The target was Nodulation protein L, from Bacteroidota.

Target sequence: MKNKTILDRLKSGEIILHSDAGFAELGHVCKEKRQLIRKMNRATKDEEIQELWEKITGQKMAENSCVFTPFHTNYGGNIQLGEGVFINHNCSFLDLGGIRIDNEVMIGPNVCLSSEGHPIAPRQRQSMKTAPIHIKKNAWIGANACILAGVTVGQYSIVAAGAVVTKDVPDYVVVAGCPAKVIKSIPKE

Starting minibinder sequence: SEEKKRRAKAAREKYRAQFMEAMQEYQALGDASLIPEEIQKQAREAKHRLWSNYKQELREIAAS

Computed backbone of the complex, before any changes:
Amino acid sequence: MKNKTILDRLKSGEIILHSDAGFAELGHVCKEKRQLIRKMNRATKDEEIQELWEKITGQKMAENSCVFTPFHTNYGGNIQLGEGVFINHNCSFLDLGGIRIDNEVMIGPNVCLSSEGHPIAPRQRQSMKTAPIHIKKNAWIGANACILAGVTVGQYSIVAAGAVVTKDVPDYVVVAGCPAKVIKSIPKE
Amino acid sequence: SEEKKRRAKAAREKYRAQFMEAMQEYQALGDASLIPEEIQKQAREAKHRLWSNYKQELREIAAS
């Protein structure tokens, strides 16, 4: 029950106090990842982008998945991408709490997925807490959408452009607005 | 064989270039009720066709 890394503790959802000694370790790891991310965002060749993606995330990108640069993350090692995934330009994945993107998901430009946050109470505001994000199969995330910590977006659902998603999205629906609400159902085929 | 490896690498590079070009015009998505469904279908169909063609080319290389 001990000797967990700061990364393991964050991924489990443990609230990490601002005085925790593990923040130095976290800072070191994120600094290394930031250098790789900068290099990936300057790369002009697809092969180099794929190689750097693997170094950043620890996973080889599927041959039928694509991430357009620039791509932003503070760690990257807690991102899982499925097959047939497309991520458009200028997305930001804050992944300390975990981000899982299932097969055939399409993500528009300027989308923010943040699995990270801070406690609401002012006394705890400097602490860090996380909760995982899961985007299920064939979901479509519109441009400039923001998905908050702990949210699951259901399969085949659509998040309209500019939506701020604060709660789980059911399967086969369209959500829109801030906070996002279901605005219609999608026919099952 | 080394020649099959070279051909497979070339096929992959061609597929990746074609895939990225097809997705290059992927636009910011508006409200789902306003997004042209035909454009989305075309992007998905192109993705599938390119992948299928690439996998077929790899099968032909392996069989040669």

All structures were computer models, and all effects on binding were predicted from them rather than measured.

The first variant changed binder tyrosine 15 to phenylalanine and methionine 23 to histidine. In the first helix, Tyr15 had rested against target Asn64, and Met23 against target Phe86. With these mutations, binding was predicted to weaken. No reliable pose emerged, though polar histidine may have suited the aromatic ring less than flexible methionine did.

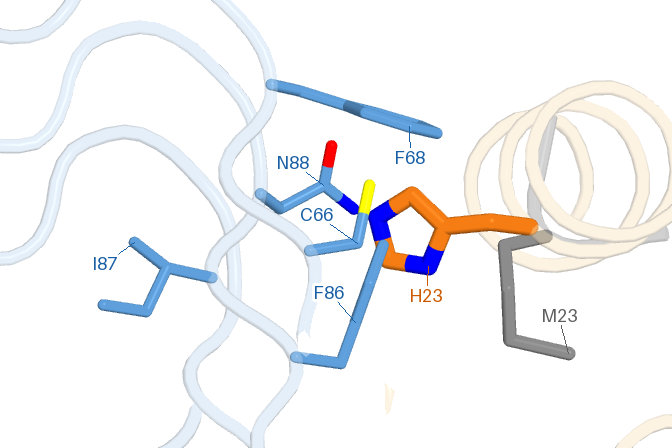
Methionine 23 to histidine, overlaid on the earlier pose near target Phe68 and Phe86, with the old side chain gray, the new one orange and target residues blue. The close-ups each come from a single predicted structure, whose polar contacts are dashed; the text goes by what most predictions agree on, which may be fewer bonds.

Next came arginine 16 to proline, glycine 30 to valine and glutamine 40 to arginine. Arg16 had formed a salt bridge with target Asp46 and hydrogen bonds to the target backbone at Glu63 and Ser65. Gly30 had no steady partner, and Gln40, in the second helix, lay against target Trp140. The set likely made a looser binder than the start in the model. Its placement was uncertain, but proline cannot replace arginine's bonds and tends to disrupt helices.

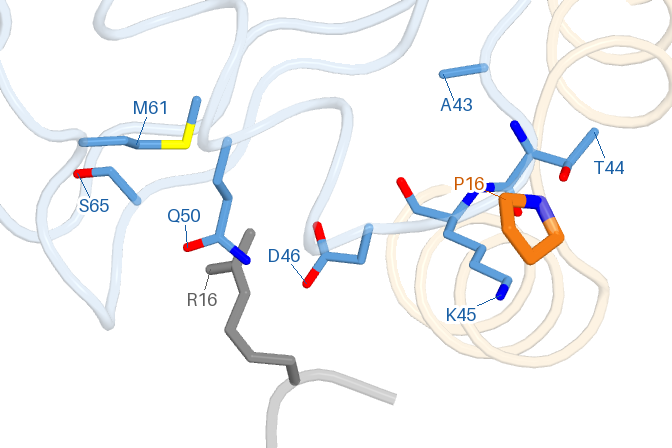
Arginine 16 to proline, overlaid on the earlier pose near target Asp46 and Ser65.

Arginine 12 to aspartate was paired with alanine 32 to glycine. Arg12 had bonded to target Gln50 and Glu63, while Ala32 made no lasting contact. The predicted interface was worse than the starting one. No pose was dependable, although aspartate might have repelled target Glu63.

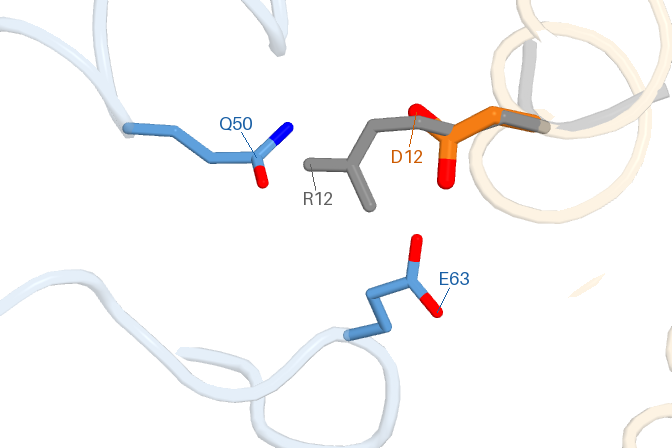
Arginine 12 to aspartate, overlaid on the earlier pose near target Gln50 and Glu63.

Arginine 12 to aspartate returned alongside tyrosine 54 to arginine. Both original residues had held target Glu63, Tyr54 through packing and a hydrogen bond from the second helix. The modelled hold was looser than the start's. Contacts remained unresolved, and the repeated charge reversal was a plausible but unisolated cause.

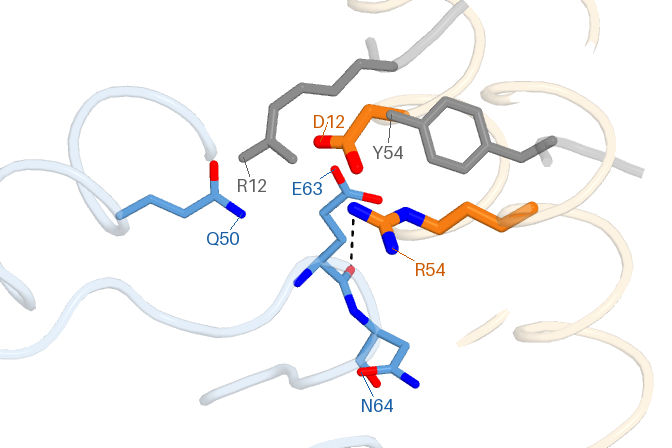
Tyrosine 54 to arginine and arginine 12 to aspartate, with target Gln50, Glu63 and Asn64.

Another variant combined phenylalanine 19 to alanine, alanine 32 to leucine and arginine 44 to glutamine. Phe19 had covered target Asn64, Ser65 and Cys66, Ala32 had no steady partner, and Arg44 grazed target Asn138. It was predicted to bind worse than the start. The model gave no clear placement, but removing the ring may have left a gap.

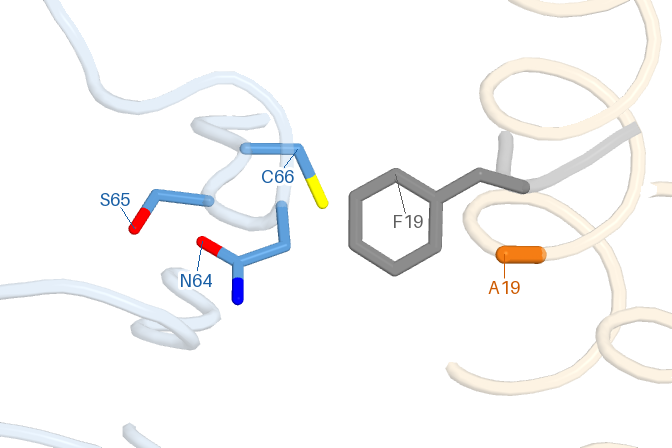
Phenylalanine 19 to alanine, with target Asn64, Ser65 and Cys66.

Tyrosine 15 to glycine, alanine 28 to valine and aspartate 31 to glutamate followed. Tyr15 had leaned on target Asn64, Ala28 lacked stable contacts, and Asp31 brushed target Ala160 and Ala161. Introducing these was expected to weaken binding, so the start remained the current lead. The pose was unreliable; glycine may have cost both packing and helix stability.

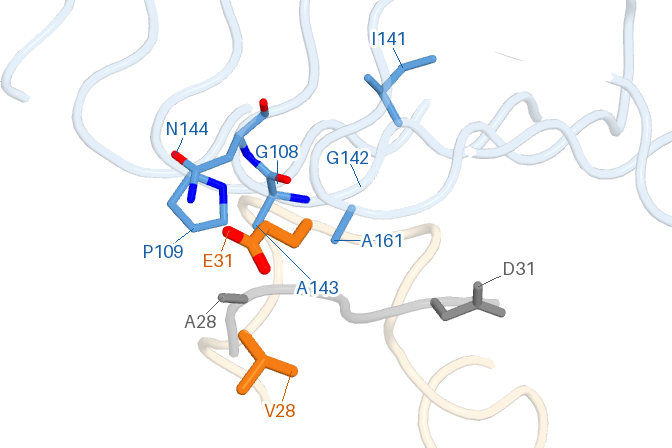
Aspartate 31 to glutamate and alanine 28 to valine, overlaid on the earlier pose near target Pro109, Ala143 and Ala161.

Methionine 20 to glutamine was combined with isoleucine 35 to aspartate. Met20 had touched target Asp46 and Cys66, and Ile35, in the binder's loop, target Trp140. The pair was predicted to make a far tighter binder, which became the current lead. The pose shifted: Gln20 hydrogen-bonded to target Asp46 and packed against Cys66 and Phe68, while Asp35 formed a salt bridge with target Lys184. Binder Phe19 traded target Asn64 and Ser65 for Phe86. Giving charged target residues polar partners probably helped, though neither mutation was tested alone.

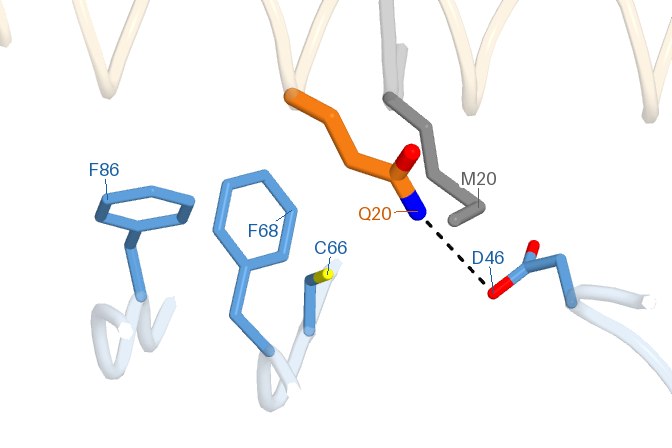
Methionine 20 to glutamine, with target Asp46, Cys66 and Phe68.

On that background came lysine 9 to tyrosine, arginine 16 to serine and glutamine 27 to leucine. Lys9 had skimmed target Glu47, Arg16 held target Asp46 and nearby backbone, and Gln27 lay against target Gly108 and Trp140. The computed interface was far worse than the current lead's. No trustworthy pose resulted, but serine was probably too short to replace arginine's network.

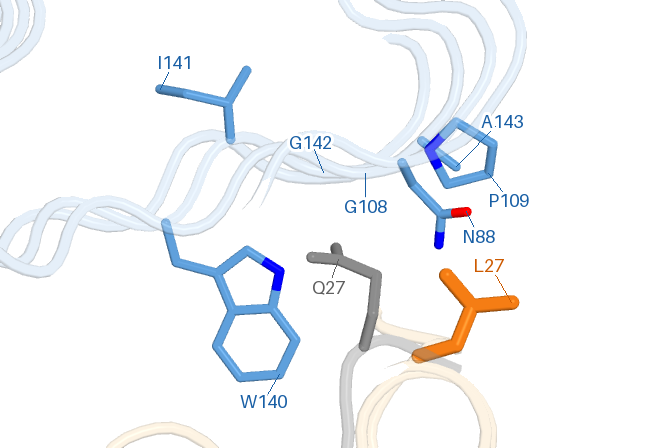
Glutamine 27 to leucine, with target Gly108 and Trp140.

The next mutations were glutamine 40 to glutamate and tyrosine 54 to glutamine. Gln40 had bonded to the target backbone at Asn138 and Tyr156, and Tyr54 to target Glu63. Against the current lead, the predicted hold was far looser. New contacts could not be assigned; glutamate's inability to donate hydrogen bonds offered one explanation.

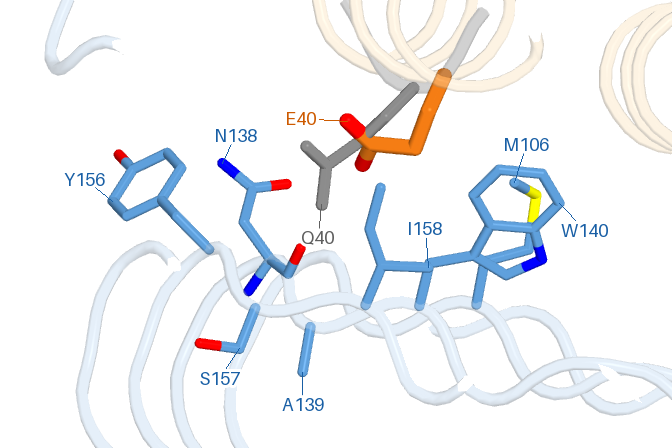
Glutamine 40 to glutamate, with target Asn138, Trp140 and Tyr156.

Arginine 16 to proline reappeared with glutamate 37 to aspartate. Arg16 had paired with target Asp46, and Glu37 with target Lys184 while touching Ile186. This variant was predicted to bind far worse than the current lead. Its position was unresolved, but a distorted helix and a shorter acidic side chain could both have contributed.

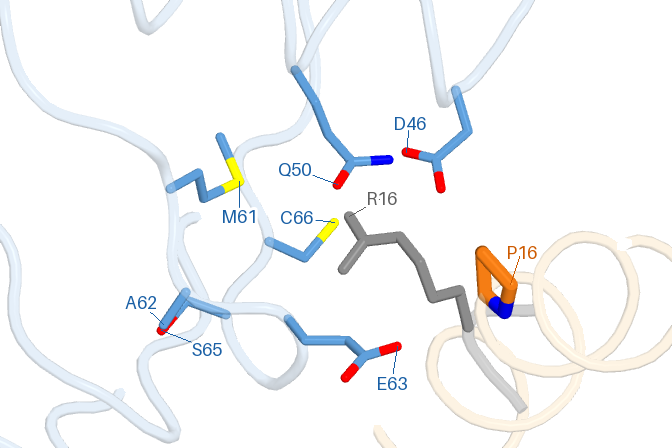
Arginine 16 to proline, overlaid on the earlier pose near target Asp46, Gln50 and Glu63.

Alanine 8 to valine, glutamate 13 to arginine and lysine 47 to arginine were tried together. Only Lys47 had made steady contacts, with target Gly84, Glu104 and Met106. With these mutations, predicted binding improved, and all three entered the current lead. Val8 found no stable partner, while Arg13 formed a salt bridge with target Glu47. Arg47 kept the backbone hydrogen bonds to target Gly84 and Glu104 but lost lysine's salt bridge to the latter. Binder Gln27 and Ile39 gained contacts with target Trp140. Better charge matching at position 13 was a plausible contributor.

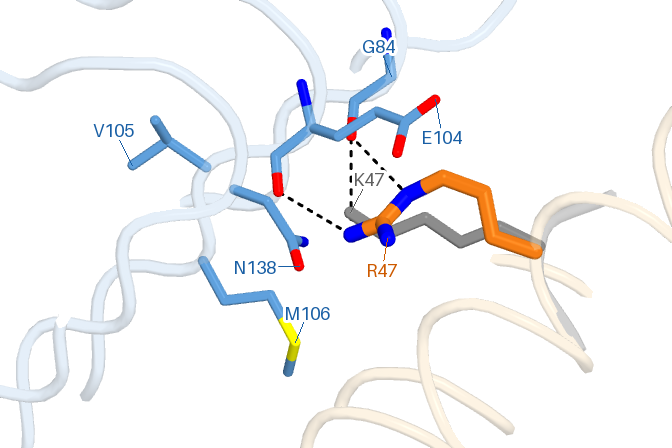
Lysine 47 to arginine, with target Gly84, Glu104 and Met106.

Then came arginine 16 to glutamine, glutamine 27 to histidine and glutamine 40 to asparagine. Arg16 had engaged target Asp46, Gln50, Glu63 and Ser65, and both glutamines touched target Trp140. The expected result was a looser binder than the current lead. Gln16 kept only the backbone bond to target Glu63, Asn40 lost target Tyr156 and Ile158, and His27 still bonded to target Trp140. Lost charge and reach probably mattered.

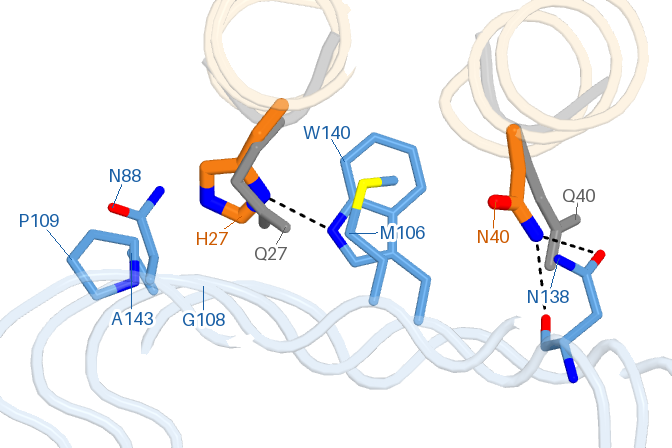
Glutamine 27 to histidine and glutamine 40 to asparagine, with target Pro109, Asn138 and Trp140.

Phenylalanine 19 to leucine accompanied glutamine 24 to phenylalanine. Phe19 had contacted target Cys66 and Phe86, and Gln24 target Phe68 and Asn88. The predicted interface roughly equalled that of the current lead, which was retained. Leu19 settled against target Asn64 and Cys66, while Phe24 kept glutamine's neighbours without its hydrogen bond. New packing may have offset the losses.

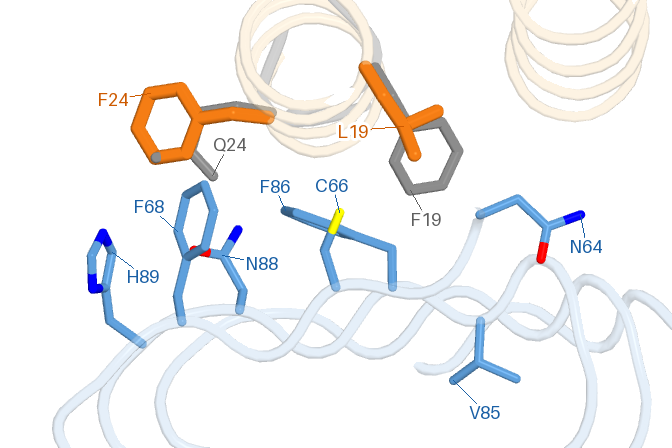
Phenylalanine 19 to leucine and glutamine 24 to phenylalanine, with target Cys66, Phe68 and Asn88.

Tyrosine 26 to leucine came with tyrosine 54 to alanine. Tyr26 had grazed target Met106 and Trp140, while Tyr54 lay against target Glu63 and hydrogen-bonded to it. The modelled hold was far looser than the current lead's. Leu26 only brushed target Trp140, Ala54 had no lasting partner, and binder Arg12 and Arg16 lost hydrogen bonds. Removing the ring at position 54 may have unsettled the network around target Glu63, though its effect was not isolated.

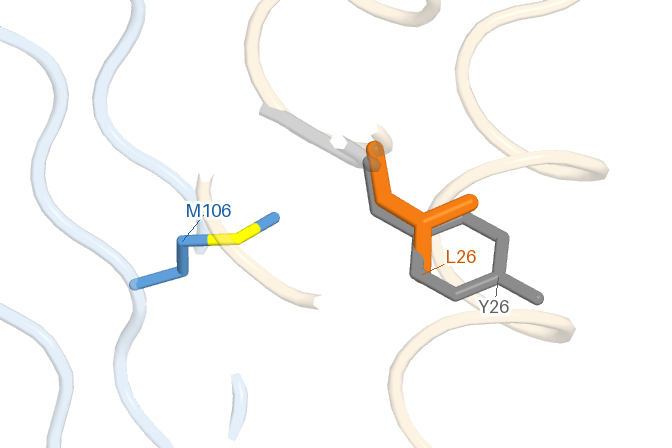
Tyrosine 26 to leucine, with target Met106.

Phenylalanine 19 to leucine was then paired with arginine 44 to tyrosine. Phe19 had sat against target Cys66 and Phe86; Arg44 had bonded to target Asn138 and Glu189 and touched Tyr156. The variant was predicted to bind worse than the current lead. Leu19 behaved as before, while Tyr44 merely rested on target Glu104. This pointed tentatively to the loss of arginine's salt bridge and hydrogen bond.

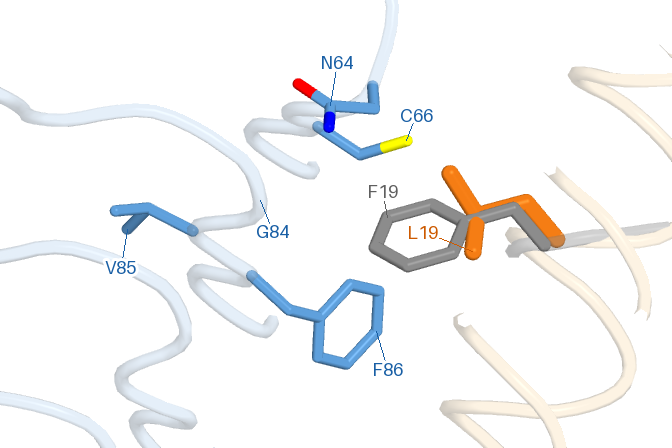
Phenylalanine 19 to leucine, with target Asn64, Cys66 and Phe86.

Aspartate 31 to histidine was combined with glutamine 40 to aspartate. Asp31 had bonded to the target backbone at Ala143, and Gln40 at Asn138 and Tyr156, while also touching target Trp140 and Ile158. With these mutations, binding was expected to weaken greatly against the current lead. His31 just skimmed target Pro109, and Asp40 kept only target Trp140. The missing backbone hydrogen bonds at both positions probably contributed.

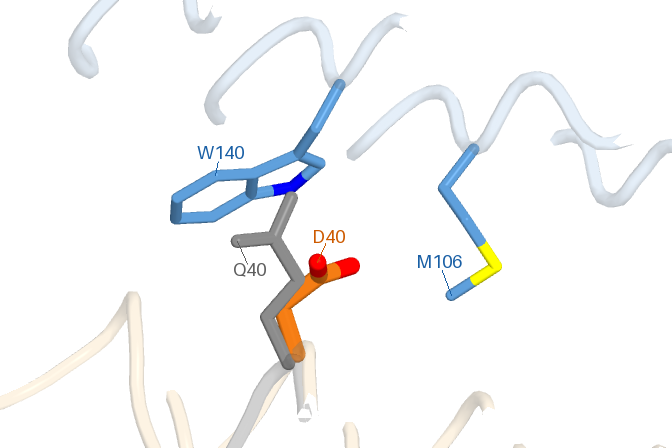
Glutamine 40 to aspartate, with the old binder overlaid on the new pose near target Met106 and Trp140.

The best design overall carried alanine 8 to valine, glutamate 13 to arginine, methionine 20 to glutamine, isoleucine 35 to aspartate and lysine 47 to arginine. Its interface was modelled with confidence, and it was predicted to bind far better than the start.

Final sequence: SEEKKRRVKAARRKYRAQFQEAMQEYQALGDASLDPEEIQKQAREARHRLWSNYKQELREIAAS

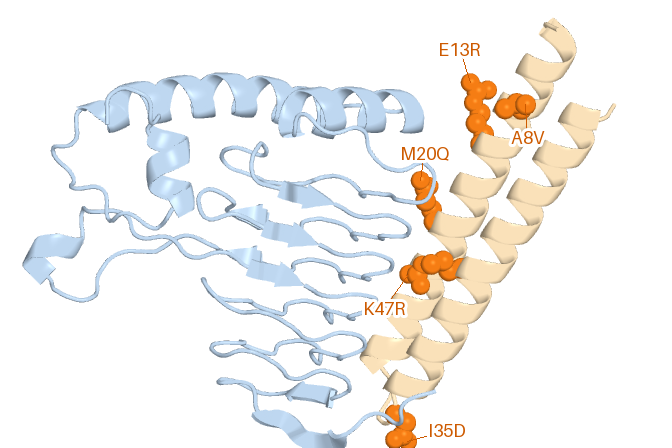
The final complex, with the target pale blue, the binder pale orange and the side chains that differ from the start as orange spheres.

The predictions favored arginines at binder positions 12, 13 and 16, facing target Glu63, Glu47 and Asp46, with binder Tyr54 also holding Glu63. They favored hydrophobic side chains at 19 and 23 near target Phe86, glutamine at 20, and acids at 35 and 37 beside target Lys184. On the second helix, they favored long hydrogen-bond donors: glutamine at 40 and arginines at 44 and 47. Leucine at 19 and phenylalanine at 24 were tolerated together. They argued against an acid at 12 or 40, replacing Arg16 or Tyr54, and putting proline or glycine within the first helix. Because mutations always came in groups, each single-position preference remained an inference.